Q: What are the target and the starting binder?

A: The target is a pyridoxamine 5'-phosphate oxidase family protein from Paenibacillus: MTETTTVLSDSLLNQLKKDPFALLHTADAKDGSPTSDAISWIWPDSNERLRFGLDARSRLIANLKEKPEVCVTLFAPGTVQSLYGHVSCVTESLEAVPFQIACYEMKIESIKDAMFHGGRLCVIPEFEITYDKRAADKLDGQVFAAIRKA

The starting design is a 69-residue minibinder: DEEELSEDELDLIAAAYFSLRSILDEAGIDANVHLKFRSDDGTYTFEFKIEAPDGSALYFELVFRRRRQ

Predicted structure:
């Protein structure tokens, strides 16, 4: 008996809340080509729904409006997970942020192990801030608070 | 040893960085953007480095000073 997994495990939820980082895969609004973008404003609203904060000026907004089916790649100890679903706009403008940031919500419709056979992920990607860390910490706090309240 | 920044200064830093990112993205320019902010004696300096994939870089600064009355 085979079942499709549609909910995040506690391990994935904890990893995402602790160190938010993912790849968001969308179709280019102009030519439909697959695109990938790293994002950090990602919050698991529940074990079956993800929310994203996106700069309202991002080309990702046009991509999502044109084709709402997306894939999200998560990295966790030993594994790479692909989440599939569709998105909808929660708001075009989050409150209490210093510039216009939209919030989209993904309903997870399936989760697949994307780790190649014979491999285990031994290092999870890390990133560093290329502007001011104090400003980044403040902005991240504002965005995540706004995402959770929206 | 860094000087404490006000809430408005932190918001300005974030807004400036993402505004430049948006301009470059709209122009189709594939580059990494780094920002250093300095605040010294009423002078604010935003130093941007725009680095292309081939390692070439453009540097510029925005400097704001209070004007005495």
């Amino acid at each position: 008996m085979t079942e499709t997994t549609t909910v995040l495990s506690d391990s994935l939820l904890n990893q995402l809340k602790k160190d938010p980082f993912a790849l968001l895969h969308t179709a280019d609004a102009k030519d439909g080509s697959p695109t990938s973008d790293a994002i950090s404003w990602i919050w698991p609203d529940s074990n079956e729904r993800l929310r994203f904060g996106l700069d309202a000026r991002s080309r990702l907004i046009a991509n999502l409006k044109e084709k709402p089916e997306v894939c999200v790649t998560l990295f966790a100890p030993g594994t790479v997970q692909s989440l599939y679903g569709h998105v909808s706009c929660v708001t075009e403008s989050l409150e209490a942020v210093p510039f216009q940031i939209a919030c989209y919500e993904m309903k997870i419709e399936s989760i697949k192990d994307a780790m190649f056979h014979g491999g285990r992920l031994c290092v999870i990607p890390e990133f560093e801030i290329t502007y001011d860390k104090r400003a980044a910490d403040k902005l991240d706090g504002q965005v995540f608070a706004a995402i959770r309240k929206a | 040893d860094e000087e404490e920044l006000s809430e408005d200064e932190l918001d300005l830093i974030a807004a400036a960085y993402f505004s430049l990112r948006s301009i470059l993205d709209e122009a189709g320019i594939d580059a990494n953007v780094h920002l250093k902010f300095r605040s010294d004696d009423g002078t604010y300096t935003f130093e941007f480095k725009i680095e292309a994939p081939d390692g070439s870089a453009l540097y510029f600064e925005l400097v704001f000073r209070r004007r005495r009355q």

Q: Where do they meet?

A: The binder's first helix lies across target residues W41, R57, P98, F99 and Y131, and the target helix bearing R134, A135, K138 and L139. Its first strand pairs with the target's T130. All structures and outcomes here are computed estimates, not measurements. Changed residues are always the binder's, and their partners the target's.

Q: What does E7G/L10A/F18L do? In the helix, E7 salt-bridges K138, L10 touches R134, A135 and K138, and F18 nestles among W41, F99, Y131 and L139.

A: This candidate is predicted to bind far more weakly, with no reliable placement. All three side chains shrink, probably sacrificing nonpolar contact along with the charge pair.

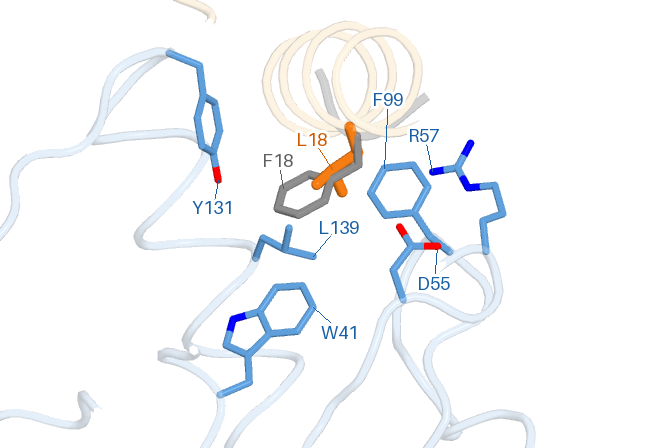
F18L near W41, F99, Y131 and L139, with the old side chain gray, the new orange and target residues blue. The close-ups each come from a single predicted structure, whose polar contacts are dashed; the description keeps to bonds found in a majority of the models.

Q: And L5F/D11W/I13E/H34W? Loop residue L5 touches R134, helix residue D11 meets P98 and salt-bridges K138, I13 contacts D132 and A135, and strand residue H34 touches T130.

A: The predicted effect is strongly negative, and the binding mode is uncertain. Losing D11's charge and placing a glutamate beside acidic D132 are both plausible causes.

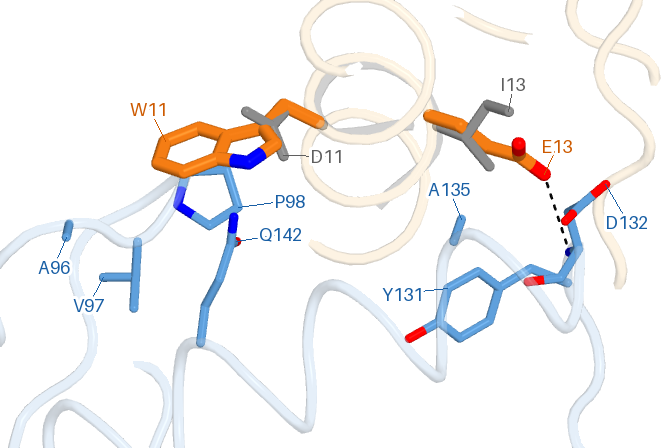
D11W and I13E near the target's P98, D132 and A135.

Q: What about D11Q/F18M/L35M? Besides D11's salt bridge and F18's aromatic contacts, this involves strand residue L35, which touches Y131 and pairs backbones with T130.

A: Predicted affinity is much lower, with no dependable model of the complex. Glutamine lacks the charge and methionine the flat ring, though neither loss is isolated.

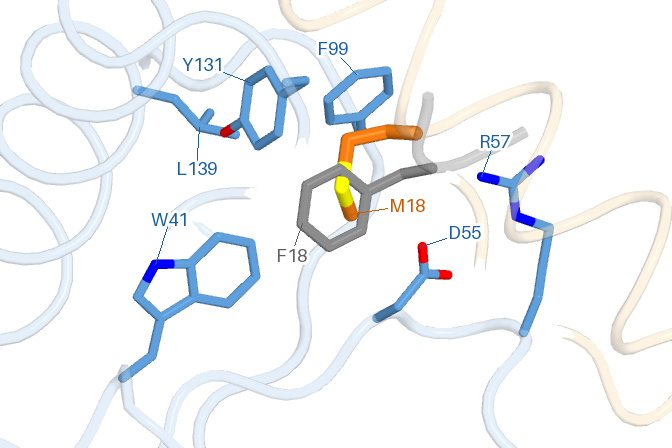
F18M among the target's W41, F99, Y131 and L139.

Q: How does Y17F/S22A/H34Y/D40A fare? In the helix, Y17 hydrogen-bonds to T130 and touches Y131, and S22 touches R57. In the strand, H34 meets T130 and D40 has no lasting partner.

A: It is favored by the calculation and becomes the working design. F17 keeps Y131 but loses the hydrogen bond, A22 and Y34 keep their partners, and A40 stays uninvolved. The contacts don't explain the gain, although alanine may steady the helix.

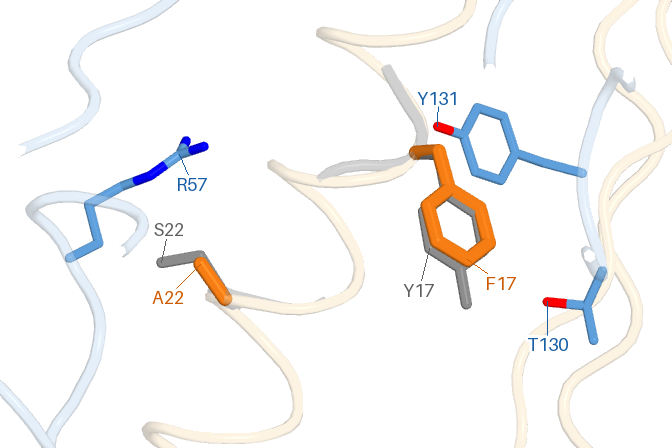
Y17F and S22A with the target's R57, T130 and Y131.

Q: What of L5Y/E7F/A14I/L35M? L5 meets R134, E7 meets K138, helix residue A14 touches L139, and L35 adjoins T130 and Y131.

A: It is predicted to be very damaging. Y5 and F7 disengage, M35 keeps its contacts, and I14 adds A135. Binder residues D8 and E9 gain salt bridges to K138 and R134, but D11 loses P98, F18 loses W41 and S19 loses its hydrogen bond to R57. Bulkier isoleucine may be displacing the helix.

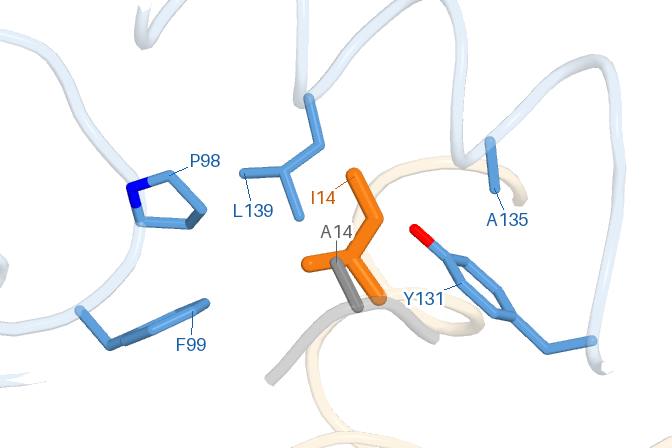
A14I beside the target's A135 and L139.

Q: And E4V/A15T/D25E? Loop residue E4 has no regular partner, while in the helix A15 grazes P98 and F99, and D25 grazes R59.

A: This one is predicted to bind more tightly and is now the working design. V4 and T15 add no contacts, but E25 lies against S58 and R59, hydrogen-bonding to R59's backbone and salt-bridging its side chain. Glutamate's extra reach is the likeliest explanation.

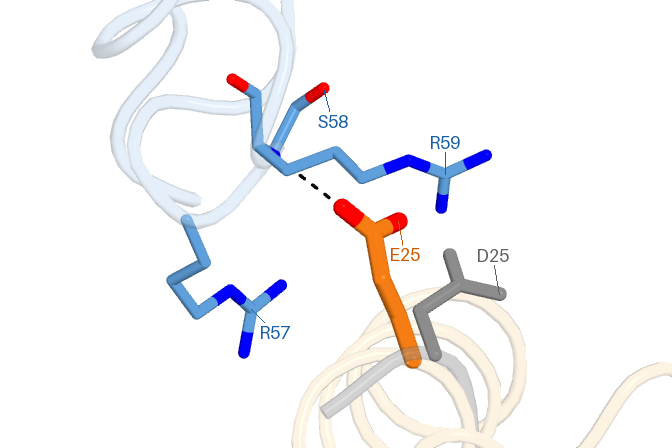
D25E beside the target's S58 and R59.

Q: What happens with L5F/E7D/R66A? L5 touches R134, E7 salt-bridges K138, and loop residue R66 has no steady partner.

A: It is predicted to be tolerated without gain, so the working design stays. F5 retains R134, D7 touches K138 without the salt bridge, A66 remains free, and I13 loses D132. That salt bridge appears dispensable.

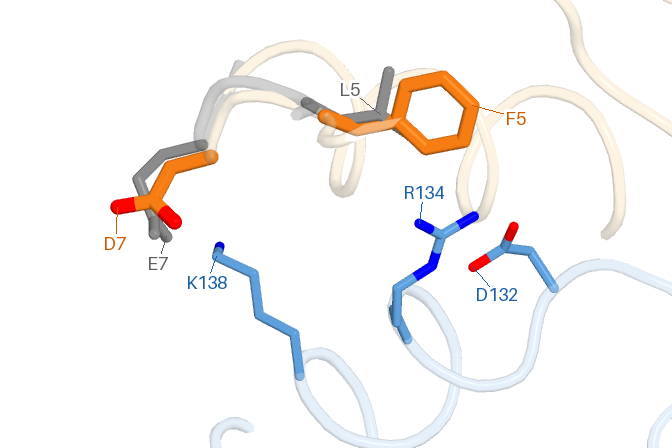
L5F and E7D near the target's R134 and K138.

Q: What about D11Y/E25D/L35H, where the old residues engage P98 and K138, S58 and R59, and T130 and Y131, respectively?

A: The calculation heavily disfavors it and finds no convincing arrangement. It removes a charge near K138, shortens the reach toward R59 and puts a polar ring beside Y131, any of which could contribute.

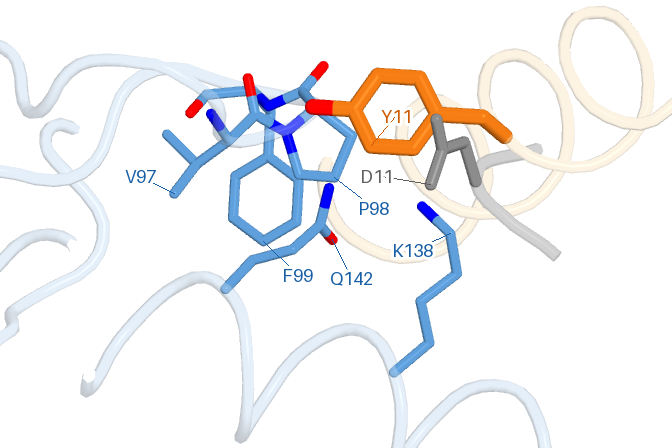
D11Y overlaid on the working design's pose, near the target's P98 and K138.

Q: And L5A/E7R/L10E? These residues currently cover the target's R134, A135 and K138.

A: Predicted affinity is far lower, and the binder's position is unresolved. R7 may repel K138, while E10 puts a charge where leucine covered A135 and the nonpolar stems of the basic side chains.

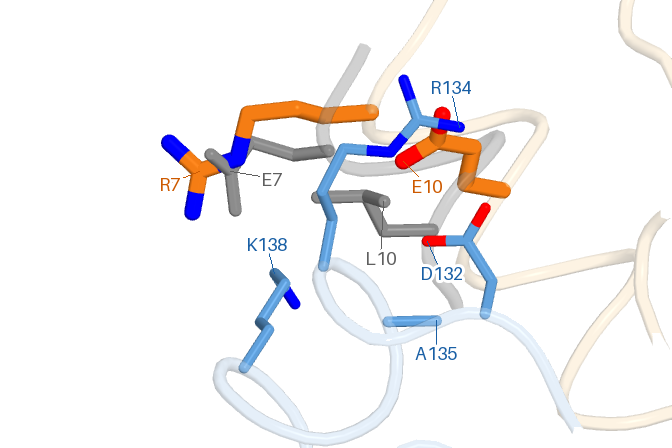
L10E and E7R overlaid on the working design's pose, near the target's R134, A135 and K138.

Q: How about E2D/E7D/T15S/Y34F? Loop residue E2 brushes R134, E7 pairs with K138, T15 brushes P98 and F99, and Y34 touches T130.

A: The predicted effect is neutral, and nothing is carried forward. D2 disengages, D7 again touches K138 without a salt bridge, and S15 and F34 keep their contacts. Y34's hydroxyl seems unnecessary.

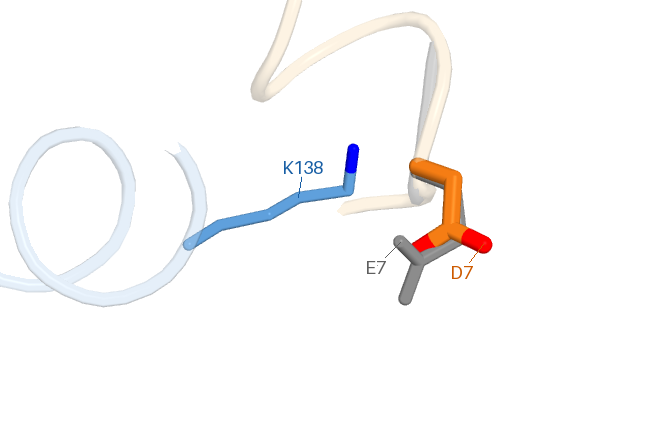
E7D beside the target's K138.

Q: What does E7D/L10F/R67K do? E7 pairs with K138, L10 fits against R134, A135 and K138, and loop residue R67 has no regular partner.

A: It is predicted to bind much more weakly, with no trustworthy placement. Since E7D appears in neutral candidates and R67 lies outside the interface, suspicion falls on F10, whose ring may not fit leucine's space.

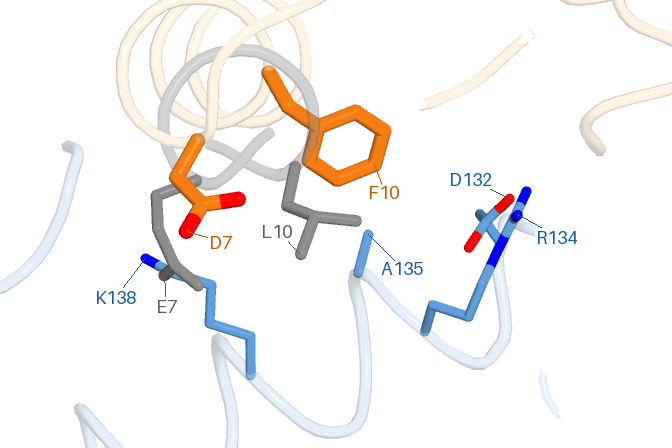
L10F and E7D overlaid on the working design's pose, near the target's R134, A135 and K138.

Q: And S19D/L20M/N32T? Helix residue S19 hydrogen-bonds to R57, while neither its neighbor L20 nor strand residue N32 holds a contact.

A: It is predicted to be advantageous and takes over as the working design. D19 salt-bridges R57, T32 grazes T130, and M20 stays uninvolved. The charge pair is the probable source, though it isn't tested alone.

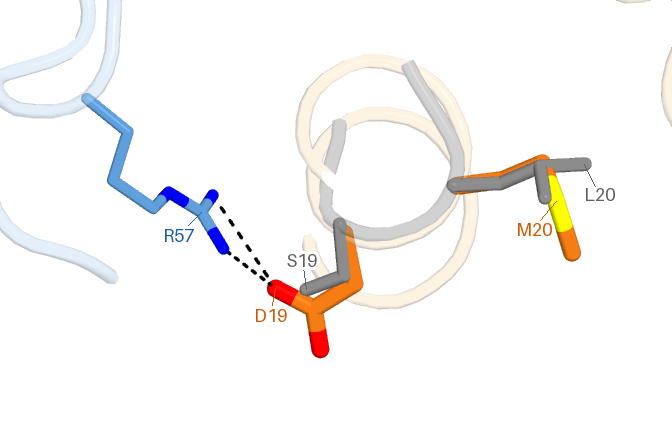
S19D and L20M with the target's R57.

Q: What of L5K/E7D/L35S, where the old residues meet R134, K138, and T130 and Y131, respectively?

A: The predicted effect is sharply negative, leaving the binding mode undetermined. Lysine may repel R134, and serine offers Y131 little nonpolar surface.

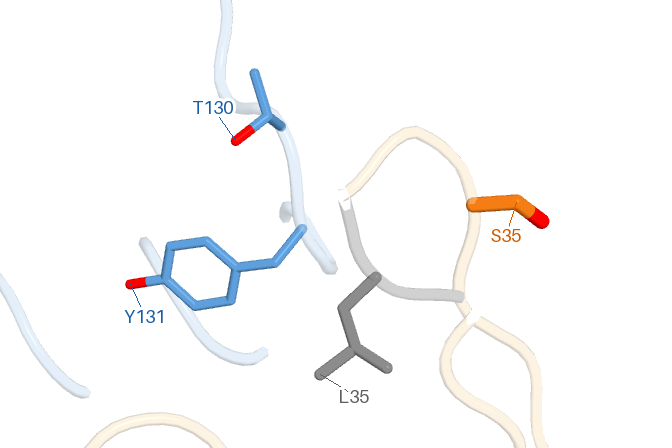
L35S overlaid on the working design's pose, beside the target's T130 and Y131.

Q: How does L5W/A22S/L35F fare? L5 touches R134, A22 touches R57, and L35 adjoins T130 and Y131.

A: Predicted affinity is lower. Yet those contacts all survive, W5 adds a hydrogen bond to D132, and E7's backbone gains one to K138. The contacts leave the decline unexplained.

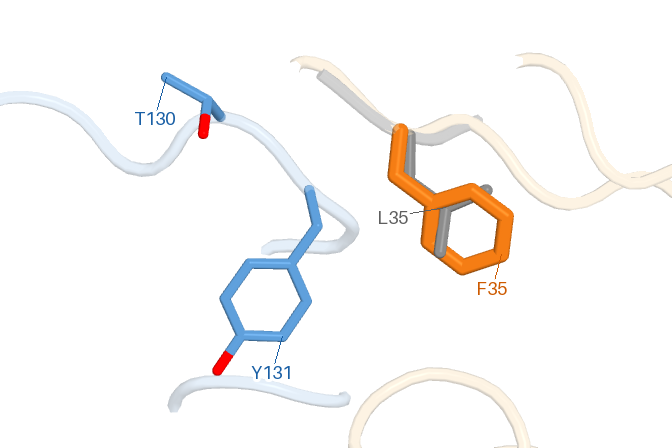
L35F beside the target's T130 and Y131.

Q: And E3G/E7Q/F17V? Loop residue E3 hydrogen-bonds to R134 through its backbone, E7 salt-bridges K138, and F17 touches Y131.

A: Predicted affinity is essentially unchanged, so the working design stands. G3 keeps the backbone bond, which needs no side chain, and Q7 hydrogen-bonds to K138, perhaps replacing the charge pair. V17 still touches Y131, although F18 and L35 no longer do.

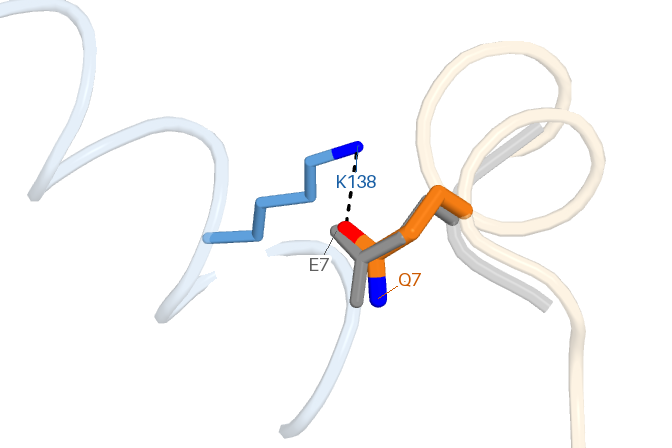
E7Q beside the target's K138.

Q: What about D11H/D19A/Y34H? D11 touches P98 and salt-bridges K138, D19 salt-bridges R57, and Y34 touches T130.

A: It is strongly disfavored by the calculation. H11 keeps P98 and hydrogen-bonds to Q142, A19 only skims R57, and H34 retains T130. Losing both salt bridges probably outweighs the new bond.

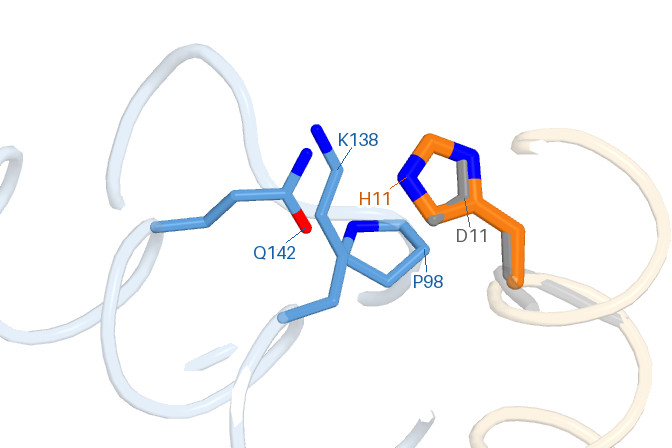
D11H near the target's P98, K138 and Q142.

Q: Which design is best overall?

A: The one combining Y17F/S22A/H34Y/D40A, E4V/A15T/D25E and S19D/L20M/N32T. It is predicted to bind far more tightly than the start, with a confidently modelled interface: DEEVLSEDELDLIATAFFDMRAILEEAGIDATVYLKFRSADGTYTFEFKIEAPDGSALYFELVFRRRRQ

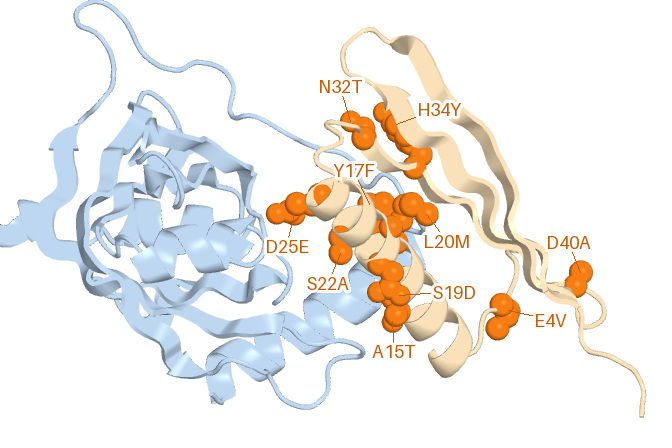
The final complex, with the target pale blue, the binder pale orange and side chains differing from the start as orange spheres.

Q: What does this target want from a binder?

A: The predictions favor a nonpolar helix face flanked by acids, though changes always come in groups, so individual roles are inferred. The core is leucine at 10 against the target's R134, A135 and K138, and phenylalanine at 18 among W41, F99, Y131 and L139, supported by I13 and a small A14. In the strand, leucine at 35 is preferred beside Y131, with its backbone paired to T130 and tyrosine or phenylalanine at 34.

Favored acids are aspartate at 11 for K138, aspartate at 19 for R57, and glutamate at 25, which in the final model holds S58 and R59 through close contact and a hydrogen bond rather than a salt bridge. Positions 3, 7 and 17 allow some variety.

The predictions argue against resizing the core side chains, putting polar residues at 10, 13 or 35, removing the acids at 11 and 19, and placing positive charges near R134 or K138.